Nanobody variants against a Bradymonadales JAB domain-containing protein

The nanobody covered a mixed surface of helix, strand and loop on its target, a JAB domain-containing protein from Bradymonadales. The patch was rich in aromatic and other nonpolar side chains, interspersed with acidic ones. Every structure and outcome here was computed, and none was measured in an assay.

Target sequence: MSASLHRVDERWTPALLAELSTWVSAAYPEEGCGLVLQSEDGSWRFHPCENVADRYHALDPEMYPRTARDFYMIDPMEFVRVDERGEHLAAIVHSHPDVGDYFSAEDVAAATFPRDSEEEALEPIYPDTDYLVVSVRKGQADGATLFRFLEEQGGFEGVRRFEAPELHRGEAALKGSAEAVS

Starting nanobody sequence: DVQLVESGGGLVQPGGSLRLSCAASGFIFSASSMSWFRQAPGKEREFIGAIYALASRAYYAVSEKGRFTISRDNSKNTLYLQMNSLRPEDTAVYYCAATPLQTGARRPSDFQYWGQGTLVTVSS

In silico complex, binder last:
């Protein structure tokens, strides 16, 4: 597999990017999260999700030692509902407050089945699902990278980067709609 | 109250097959990651495999790949372990376990709920 397999996907529209960026930025200084879902008709939508890391940490801090400041957790029922609706999980979205849009060792661990040793090949839990990491600095989304598991590379690679203007281009339409409704 | 109840254990000849069931109640089964473990006499509990709430397929310990199949039926709140080509070394108490963790659950300490186990004896 080569870089030529990372062709531009136009379903990452300005409106979708503005919606997801606004949502995860509002969580700052915590990690925000959500899902990009493909309906049966092929259309994409952003589904905002609560980061439930603090809820689980409060229940059992030994089992769940991380908080929403440096971890995200999506309620497992969100994924059950996606499956029940027959939708495809096109991407999982989360933000990194003040540290940039890289895919950390912990992000890899969350996206893969556990291994007995580091010599075993990584196995993605969702082999057809991308991960969008949004960099949020001082409450503002300033870039995002789309990560995909590439079998030939044996891991996740950044396959597309969105610059800040791309993430914000669709915001005027969102603000206009919200003002008209209220 | 959470309950996990294993059944289907017993005596089986080498080369035979056995299907274990784990009936679950007291939690949202479809939103939970489920696992099978076993413990032979004098040994620690050993991970067999798991089926995660976030995925439709099971993950197995490398040593068990190919002989054992984990499946779940959300309409019956039941987890299954199909064991084929059984060997005397498979003799153990088999445990069902559950956790709300979305990923990463493999060690016994990752699982919050446990059944009481069902004994499988492989002997001629």
């Amino acid at each position: 597999m080569s870089a030529s397999l990372h062709r531009v996907d136009e379903r990452w529209t300005p409106a979708l990017l503005a919606e997801l960026s606004t949502w995860v930025s509002a969580a700052y200084p915590e990690e925000g999260c959500g899902l990009v879902l493909q309906s049966e008709d092929g259309s994409w939508r952003f589904h905002p999700c609560e980061n439930v890391a603090d809820r689980y940490h409060a229940l059992d801090p030994e089992m769940y030692p991380r908080t929403a400041r440096d971890f995200y957790m999506i309620d497992p029922m969100e994924f059950v509902r996606v499956d029940e609706r027959g939708e495809h999980l096109a991407a999982i979205v989360h933000s990194h407050p003040d540290v940039g849009d890289y895919f950390s060792a912990e992000d890899v661990a969350a996206a893969t089945f556990p291994r007995d040793s580091e010599e075993e090949a990584l196995e993605p839990i969702y082999p057809d699902t991308d991960y969008l990491v949004v960099s949020v600095r001082k409450g503002q989304a300033d870039g995002a990278t789309l990560f995909r598991f590439l079998e030939e590379q044996g891991g996740f690679e950044g396959v597309r980067r969105f610059e800040a203007p791309e993430l914000h281009r669709g915001e005027a339409a969102l603000k206009g709609s919200a003002e008209a409704v209220s | 109250d959470v309950q996990l109840v294993e059944s289907g254990g017993g005596l089986v000849q080498p080369g035979g097959s056995l299907r274990l069931s784990c009936a679950a109640s007291g939690f949202i089964f479809s939103a939970s990651s489920m696992s099978w473990f076993r413990q032979a006499p004098g040994k620690e509990r050993e991970f067999i495999g798991a089926i995660y709430a976030l995925a439709s397929r099971a993950y197995y310990a490398v040593s068990e790949k190919g002989r054992f199949t984990i499946s779940r039926d959300n309409s019956k709140n039941t987890l299954y372990l199909q064991m084929n080509s059984l060997r005397p070394e498979d003799t153990a108490v088999y445990y069902c376990a559950a956790t709300p963790l979305q990923t990463g659950a493999r060690r016994p300490s990752d699982f919050q709920y446990w059944g009481q186990g069902t004994l499988v004896t492989v002997s001629s």

Numbering is sequential along each chain and follows no antibody scheme. Residues belong to the nanobody unless marked as the target's. Each design was compared with the reference, meaning the best design so far, which at first was the starting sequence.

Design 1. The substitutions were I to T at position 28 in CDR1 and A to L at position 53 in CDR2. I28 had rested on target M77, while A53 had no steady partner. Predicted affinity was much higher, and this design became the reference. T28 kept the methionine contact, and L53 lay against target P76 and F79, its backbone hydrogen-bonded to target Y126. Y59 gained hydrogen bonds to the target backbone, although R106 lost its salt bridge to target D116. Leucine probably filled a nonpolar space that alanine had left open, but neither substitution was tested alone.

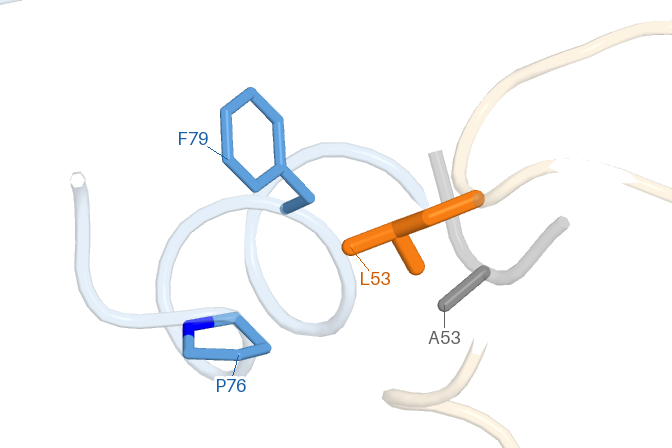
A to L at position 53 beside target P76 and F79, with the old side chain gray, the new one orange and target residues blue. Here and below, any dashes link polar atoms that lie close in one sampled model; only those that persist from model to model count as bonds in the text.

Design 2. Y to L at position 59 was paired with T to V at position 99 in CDR3. Y59 had contacted target F113, E123 and I125 and hydrogen-bonded to the target backbone at P124 and I125; T99 only grazed target Y64. The pair was predicted to be damaging. L59 retained only target F113, and V99 remained marginal. The loss of tyrosine's reach and hydrogen bonding was a likely cause, though P100 and Q102 also lost contacts.

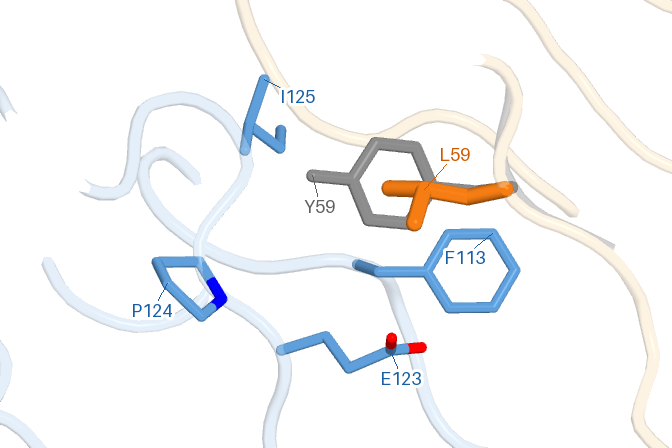
Y to L at position 59, with target F113, E123, P124 and I125.

Design 3. This design carried G to D at position 104 and D to N at position 110, both in CDR3. G104 had lightly touched target A109, A110, T112 and I125, and D110 had brushed target M63. Predicted affinity was much lower. D104 met target P114 and N110 stayed peripheral, while framework F47 lost target F113. A charged side chain may have fitted poorly where glycine let the loop approach closely.

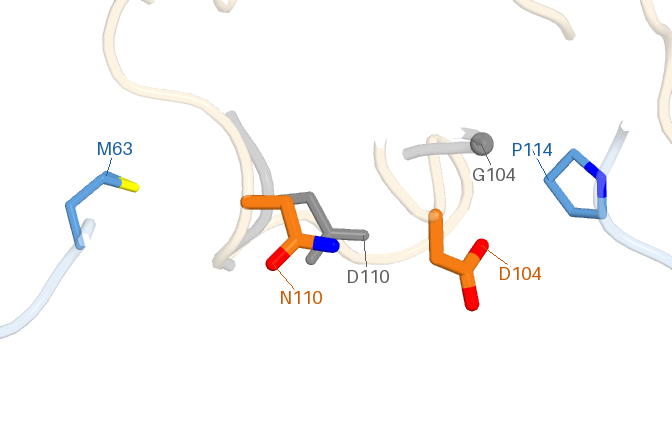
G to D at position 104 and D to N at position 110 near target M63 and P114, with the old binder laid onto the new pose.

Design 4. In CDR2, S to D at position 56 accompanied R to S at position 57. S56 had no stable contact, whereas R57 formed a salt bridge with target E123. The change was predicted to be strongly damaging. Neither new residue engaged the target, and Y59 also lost target E123. Removing a positive charge and adding a negative one probably made the loop a poorer match for that glutamate.

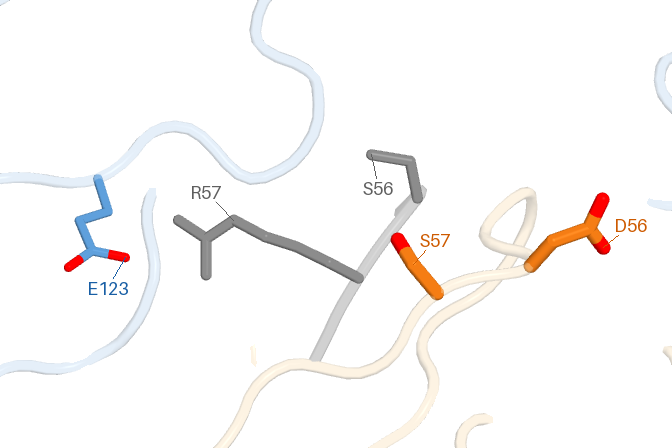
R to S at position 57 and S to D at position 56, with target E123.

Design 5. Two leucines were replaced: L to F at position 54 and L to W at position 101. L54 had sat against target F79 and Y126, and L101 against target M73. Predicted affinity came out far lower. F54 added target D83, and W101 spread across target Y56, Y64, F71, M73 and P76, but Y59 and Q102 lost hydrogen bonds to the target backbone. The larger rings may have gained surface at the cost of displacing their neighbors.

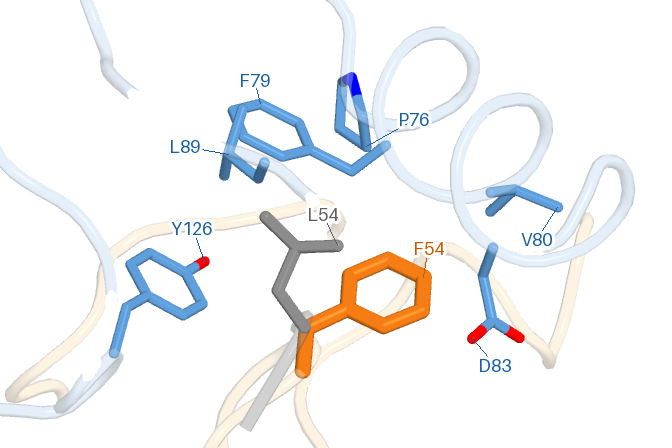
L to F at position 54 among target P76, F79, V80, D83, L89 and Y126.

Design 6. R to N at position 57 was combined with Y to K at position 59. R57 had supplied the salt bridge to target E123, and Y59 both ring contacts and bonds to the target backbone. The result was lower predicted affinity. N57 had no steady partner, while K59 touched target F113 and took over the salt bridge. Lysine seemed to compensate for the charge without replacing the tyrosine's hydrogen bonds.

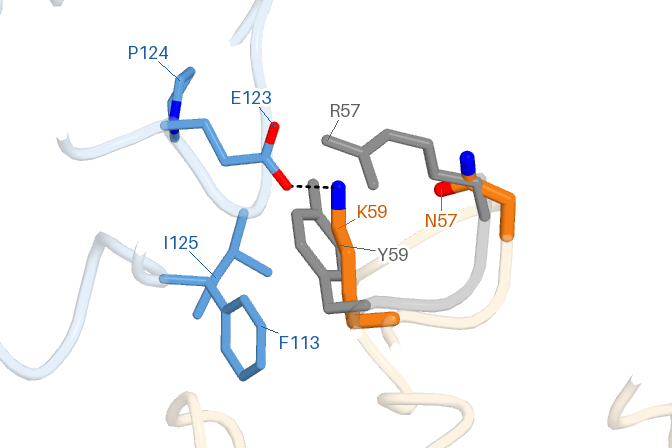
Y to K at position 59 and R to N at position 57, with target F113, E123, P124 and I125.

Design 7. The substitutions were Y to V at position 52 and P to F at position 100. Y52 had leaned on target F113 and I125, and P100 had nestled among target Y56, Y64, M73 and P76. Together they were predicted to be highly damaging. V52 kept only target F113, and F100 made just glancing contacts, although R106 regained its salt bridge to target D116. Valine was probably too short, and phenylalanine may not have preserved the loop shape set by proline.

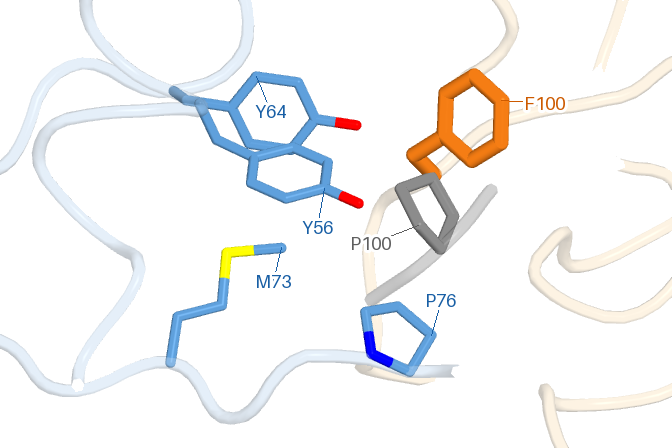
P to F at position 100, with target Y56, Y64, M73 and P76.

Design 8. L to I at position 53 came with T to F at position 103. L53 had contacted target P76, F79 and Y126, while T103 only skimmed target A110 and I125. The pair was predicted to be advantageous, and this design became the reference. I53 kept target F79 and the backbone hydrogen bond to target Y126 but gave up target P76. F103 settled against target F71 and A110. The ring plausibly covered nonpolar surface that threonine had left unused, though its contribution was not isolated.

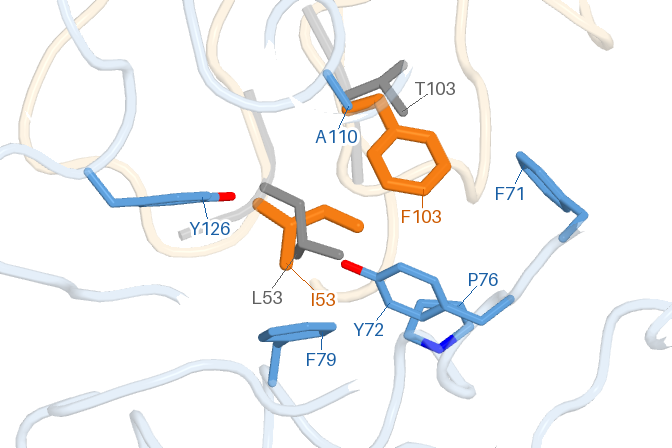
L to I at position 53 and T to F at position 103, with target F71, Y72, P76, F79, A110 and Y126.

Design 9. This design combined Y to F at position 52 with F to T at position 111. Y52 had lain against target F113 and I125, and F111 had scarcely reached target M63. Predicted affinity was far lower. The nanobody could not be placed reliably, so contacts offered no explanation. The tyrosine hydroxyl may have mattered, or F111 may have supported CDR3 from within.

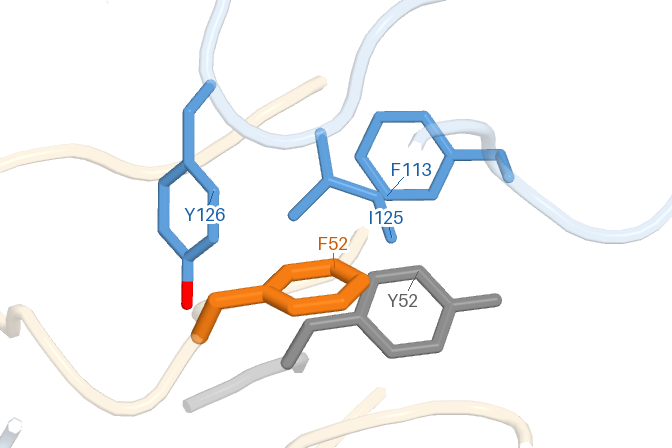
Y to F at position 52, with target F113, I125 and Y126.

Design 10. A to L at position 31 in CDR1 was paired with I to L at position 53. A31 had touched target P76, and I53 target F79 and Y126. The combination was predicted to be severely damaging, and no dependable binding geometry emerged. Because leucine had been accommodated at position 53 in an earlier reference, crowding at position 31 seemed the likelier cause.

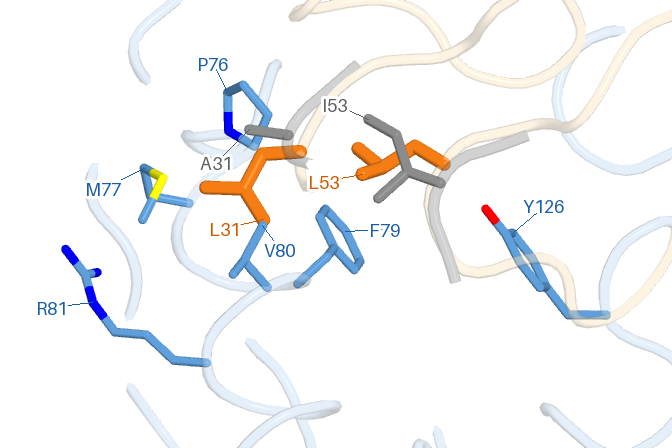
A to L at position 31 and I to L at position 53, laid onto the reference pose near target P76, M77, F79, V80 and Y126.

Design 11. Here Y to M at position 52 joined G to L at position 104. Y52 had contacted target F113 and I125, and G104 had shared a backbone-to-backbone hydrogen bond with target A110. Predicted affinity was again much lower. M52 retained only target F113, while L104 lost the hydrogen bond and met target F113 and P114. I53 lost target F79 and Y126. As in design 3, a side chain at position 104 may have shifted the binder.

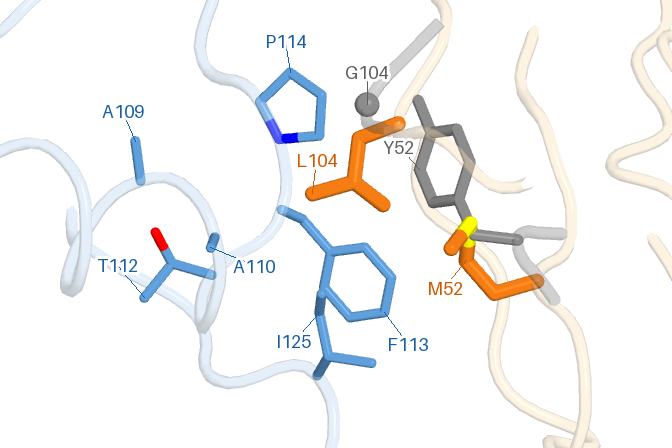
G to L at position 104 and Y to M at position 52 near target A110, F113, P114 and I125, with the old binder laid onto the new pose.

Design 12. The substitutions were L to I at position 54 and F to S at position 103. L54 had fitted among target F79, V82, D83 and L89, and F103 against target F71 and A110. These were predicted to be very damaging. I54 touched target F79 and Y126. S103 hydrogen-bonded to the backbone of target A110 and met target I125, but lost target F71. The new bond apparently could not offset the missing ring and altered CDR2 packing.

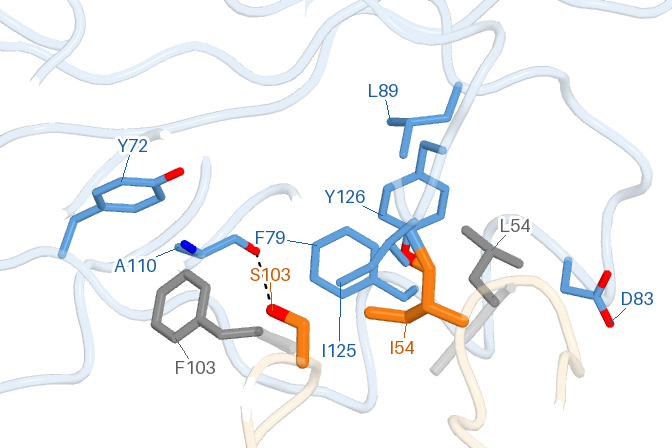
L to I at position 54 and F to S at position 103, with target Y72, F79, D83, L89, A110, I125 and Y126.

Design 13. Adjacent CDR3 residues were changed, P to I at position 100 and L to I at position 101. P100 had touched target Y56 and M73, and L101 target Y64 and M73. Predicted affinity was lower than for the reference. I100 added target Y64 and P76, while I101 kept only target Y64. The contacts did not clearly explain the result; losing proline's backbone constraint was one possibility.

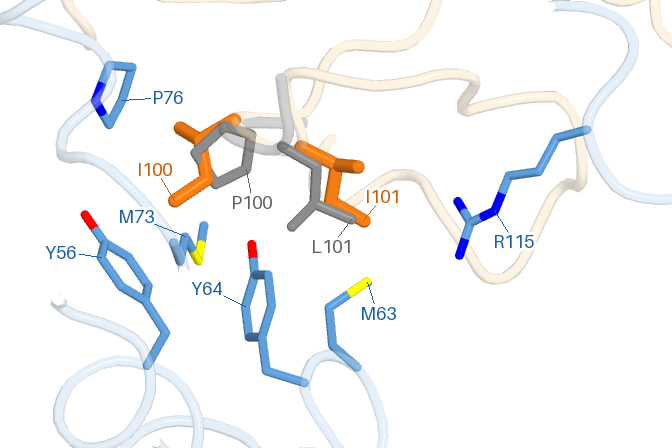
P to I at position 100 and L to I at position 101, with target Y56, Y64, M73 and P76.

Design 14. A to M at position 31 was made alongside A to M at position 55. A31 had rested on target P76, and A55 lay at the fringe of target I125 and Y126. The pair was predicted to be strongly damaging. The modelled complex was too uncertain to assign contacts, but either methionine could have exceeded the space available.

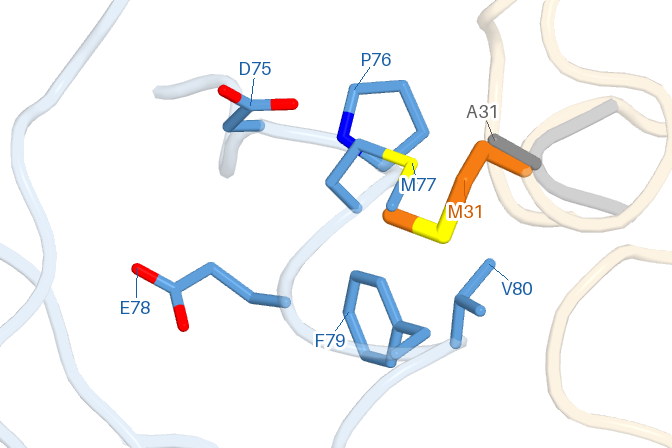
A to M at position 31, laid onto the reference pose beside target D75 through V80.

Design 15. The same sites received A to E at position 31 and A to W at position 55, replacing the alanine against target P76 and the one near target I125 and Y126. Much lower predicted affinity followed, without a trustworthy placement of the nanobody. Bulk at either site, or charge against a nonpolar patch, may have been responsible.

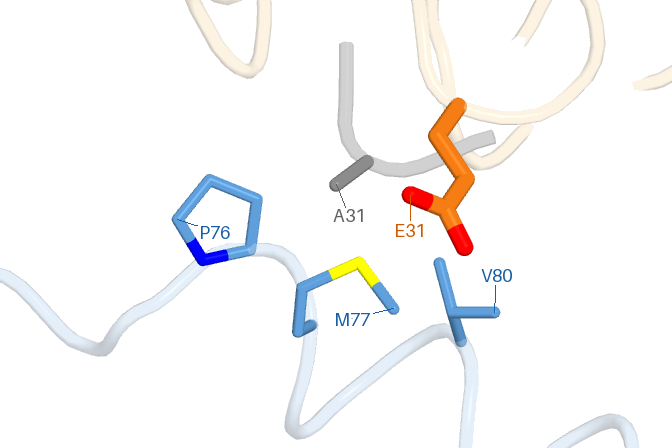
A to E at position 31, with target P76, M77 and V80.

Design 16. A to L at position 31 was now combined with R to V at position 106. A31 had contacted target P76, and R106 had lain along target F113 and P114. This was predicted to be highly damaging, and the binding geometry was unresolved. Every design that enlarged residue 31 behaved this way, suggesting little room beside the target helix, although each carried a second substitution.

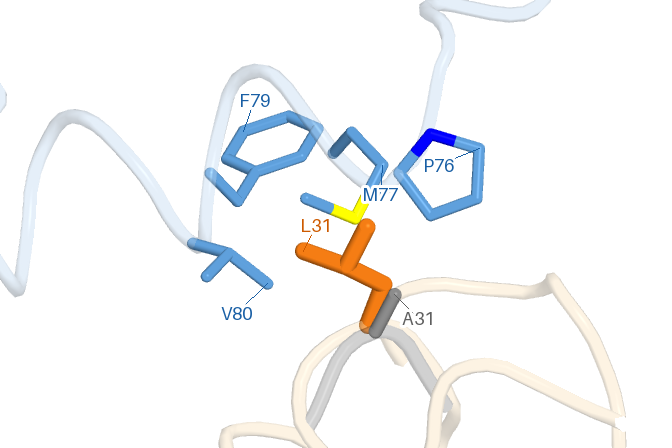
A to L at position 31, laid onto the reference pose with target P76, M77, F79 and V80.

Design 17. I to Y at position 53 accompanied Q to M at position 102. Both old residues had touched target F79; the I53 backbone also hydrogen-bonded to target Y126, and Q102 to the backbone of target I74. Predicted affinity was far lower. Y53 reached target P76 and F79 but lacked the hydrogen bond, and M102 had no lasting contact. Losing these polar anchors probably outweighed the added ring contact.

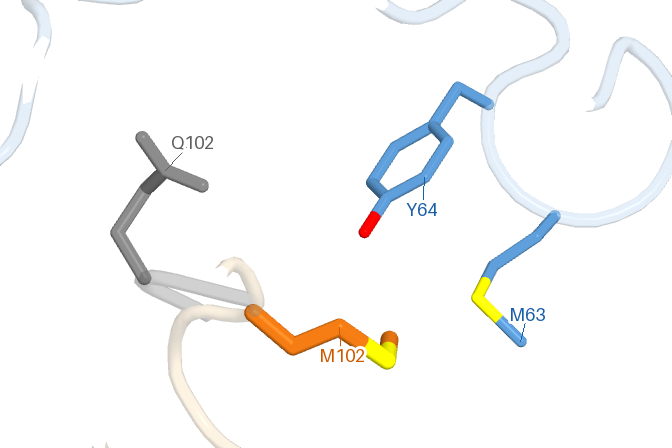
Q to M at position 102 with target M63 and Y64, the old binder laid onto the new pose.

Design 8 ranked best overall, with a confidently modelled interface and much higher predicted affinity than the start. It carried I to T at position 28, A to I at position 53 and T to F at position 103.

Final nanobody sequence: DVQLVESGGGLVQPGGSLRLSCAASGFTFSASSMSWFRQAPGKEREFIGAIYILASRAYYAVSEKGRFTISRDNSKNTLYLQMNSLRPEDTAVYYCAATPLQFGARRPSDFQYWGQGTLVTVSS

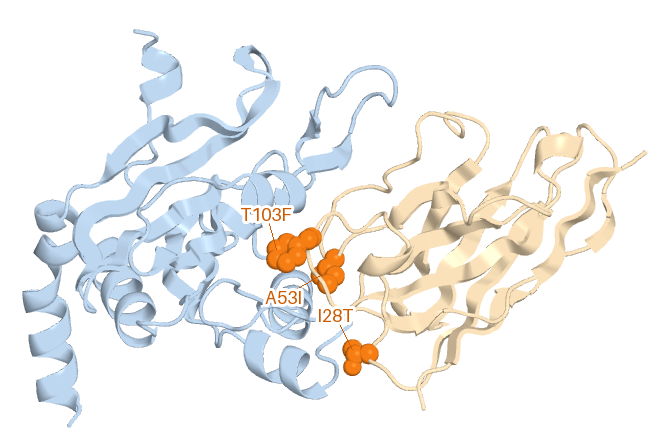
The whole final complex, with the target pale blue, the binder pale orange and side chains that differ from the start as orange spheres.

The predictions favored an interface carried by CDR2 and CDR3, though paired substitutions left each position's role an inference. Nonpolar contact came from isoleucine or leucine at 53 and leucine at 54 around target F79, Y52 against target F113 and I125, P100 and L101 around target M73, and phenylalanine at 103 against target F71 and A110. The favored polar anchors were R57 opposite target E123, with Y59, Q102 and the backbone of G104 hydrogen-bonding to the target backbone. The predictions argued against enlarging A31, A55 or G104, placing aromatic rings at 54, 100 or 101, and trading hydrogen bonds for extra bulk.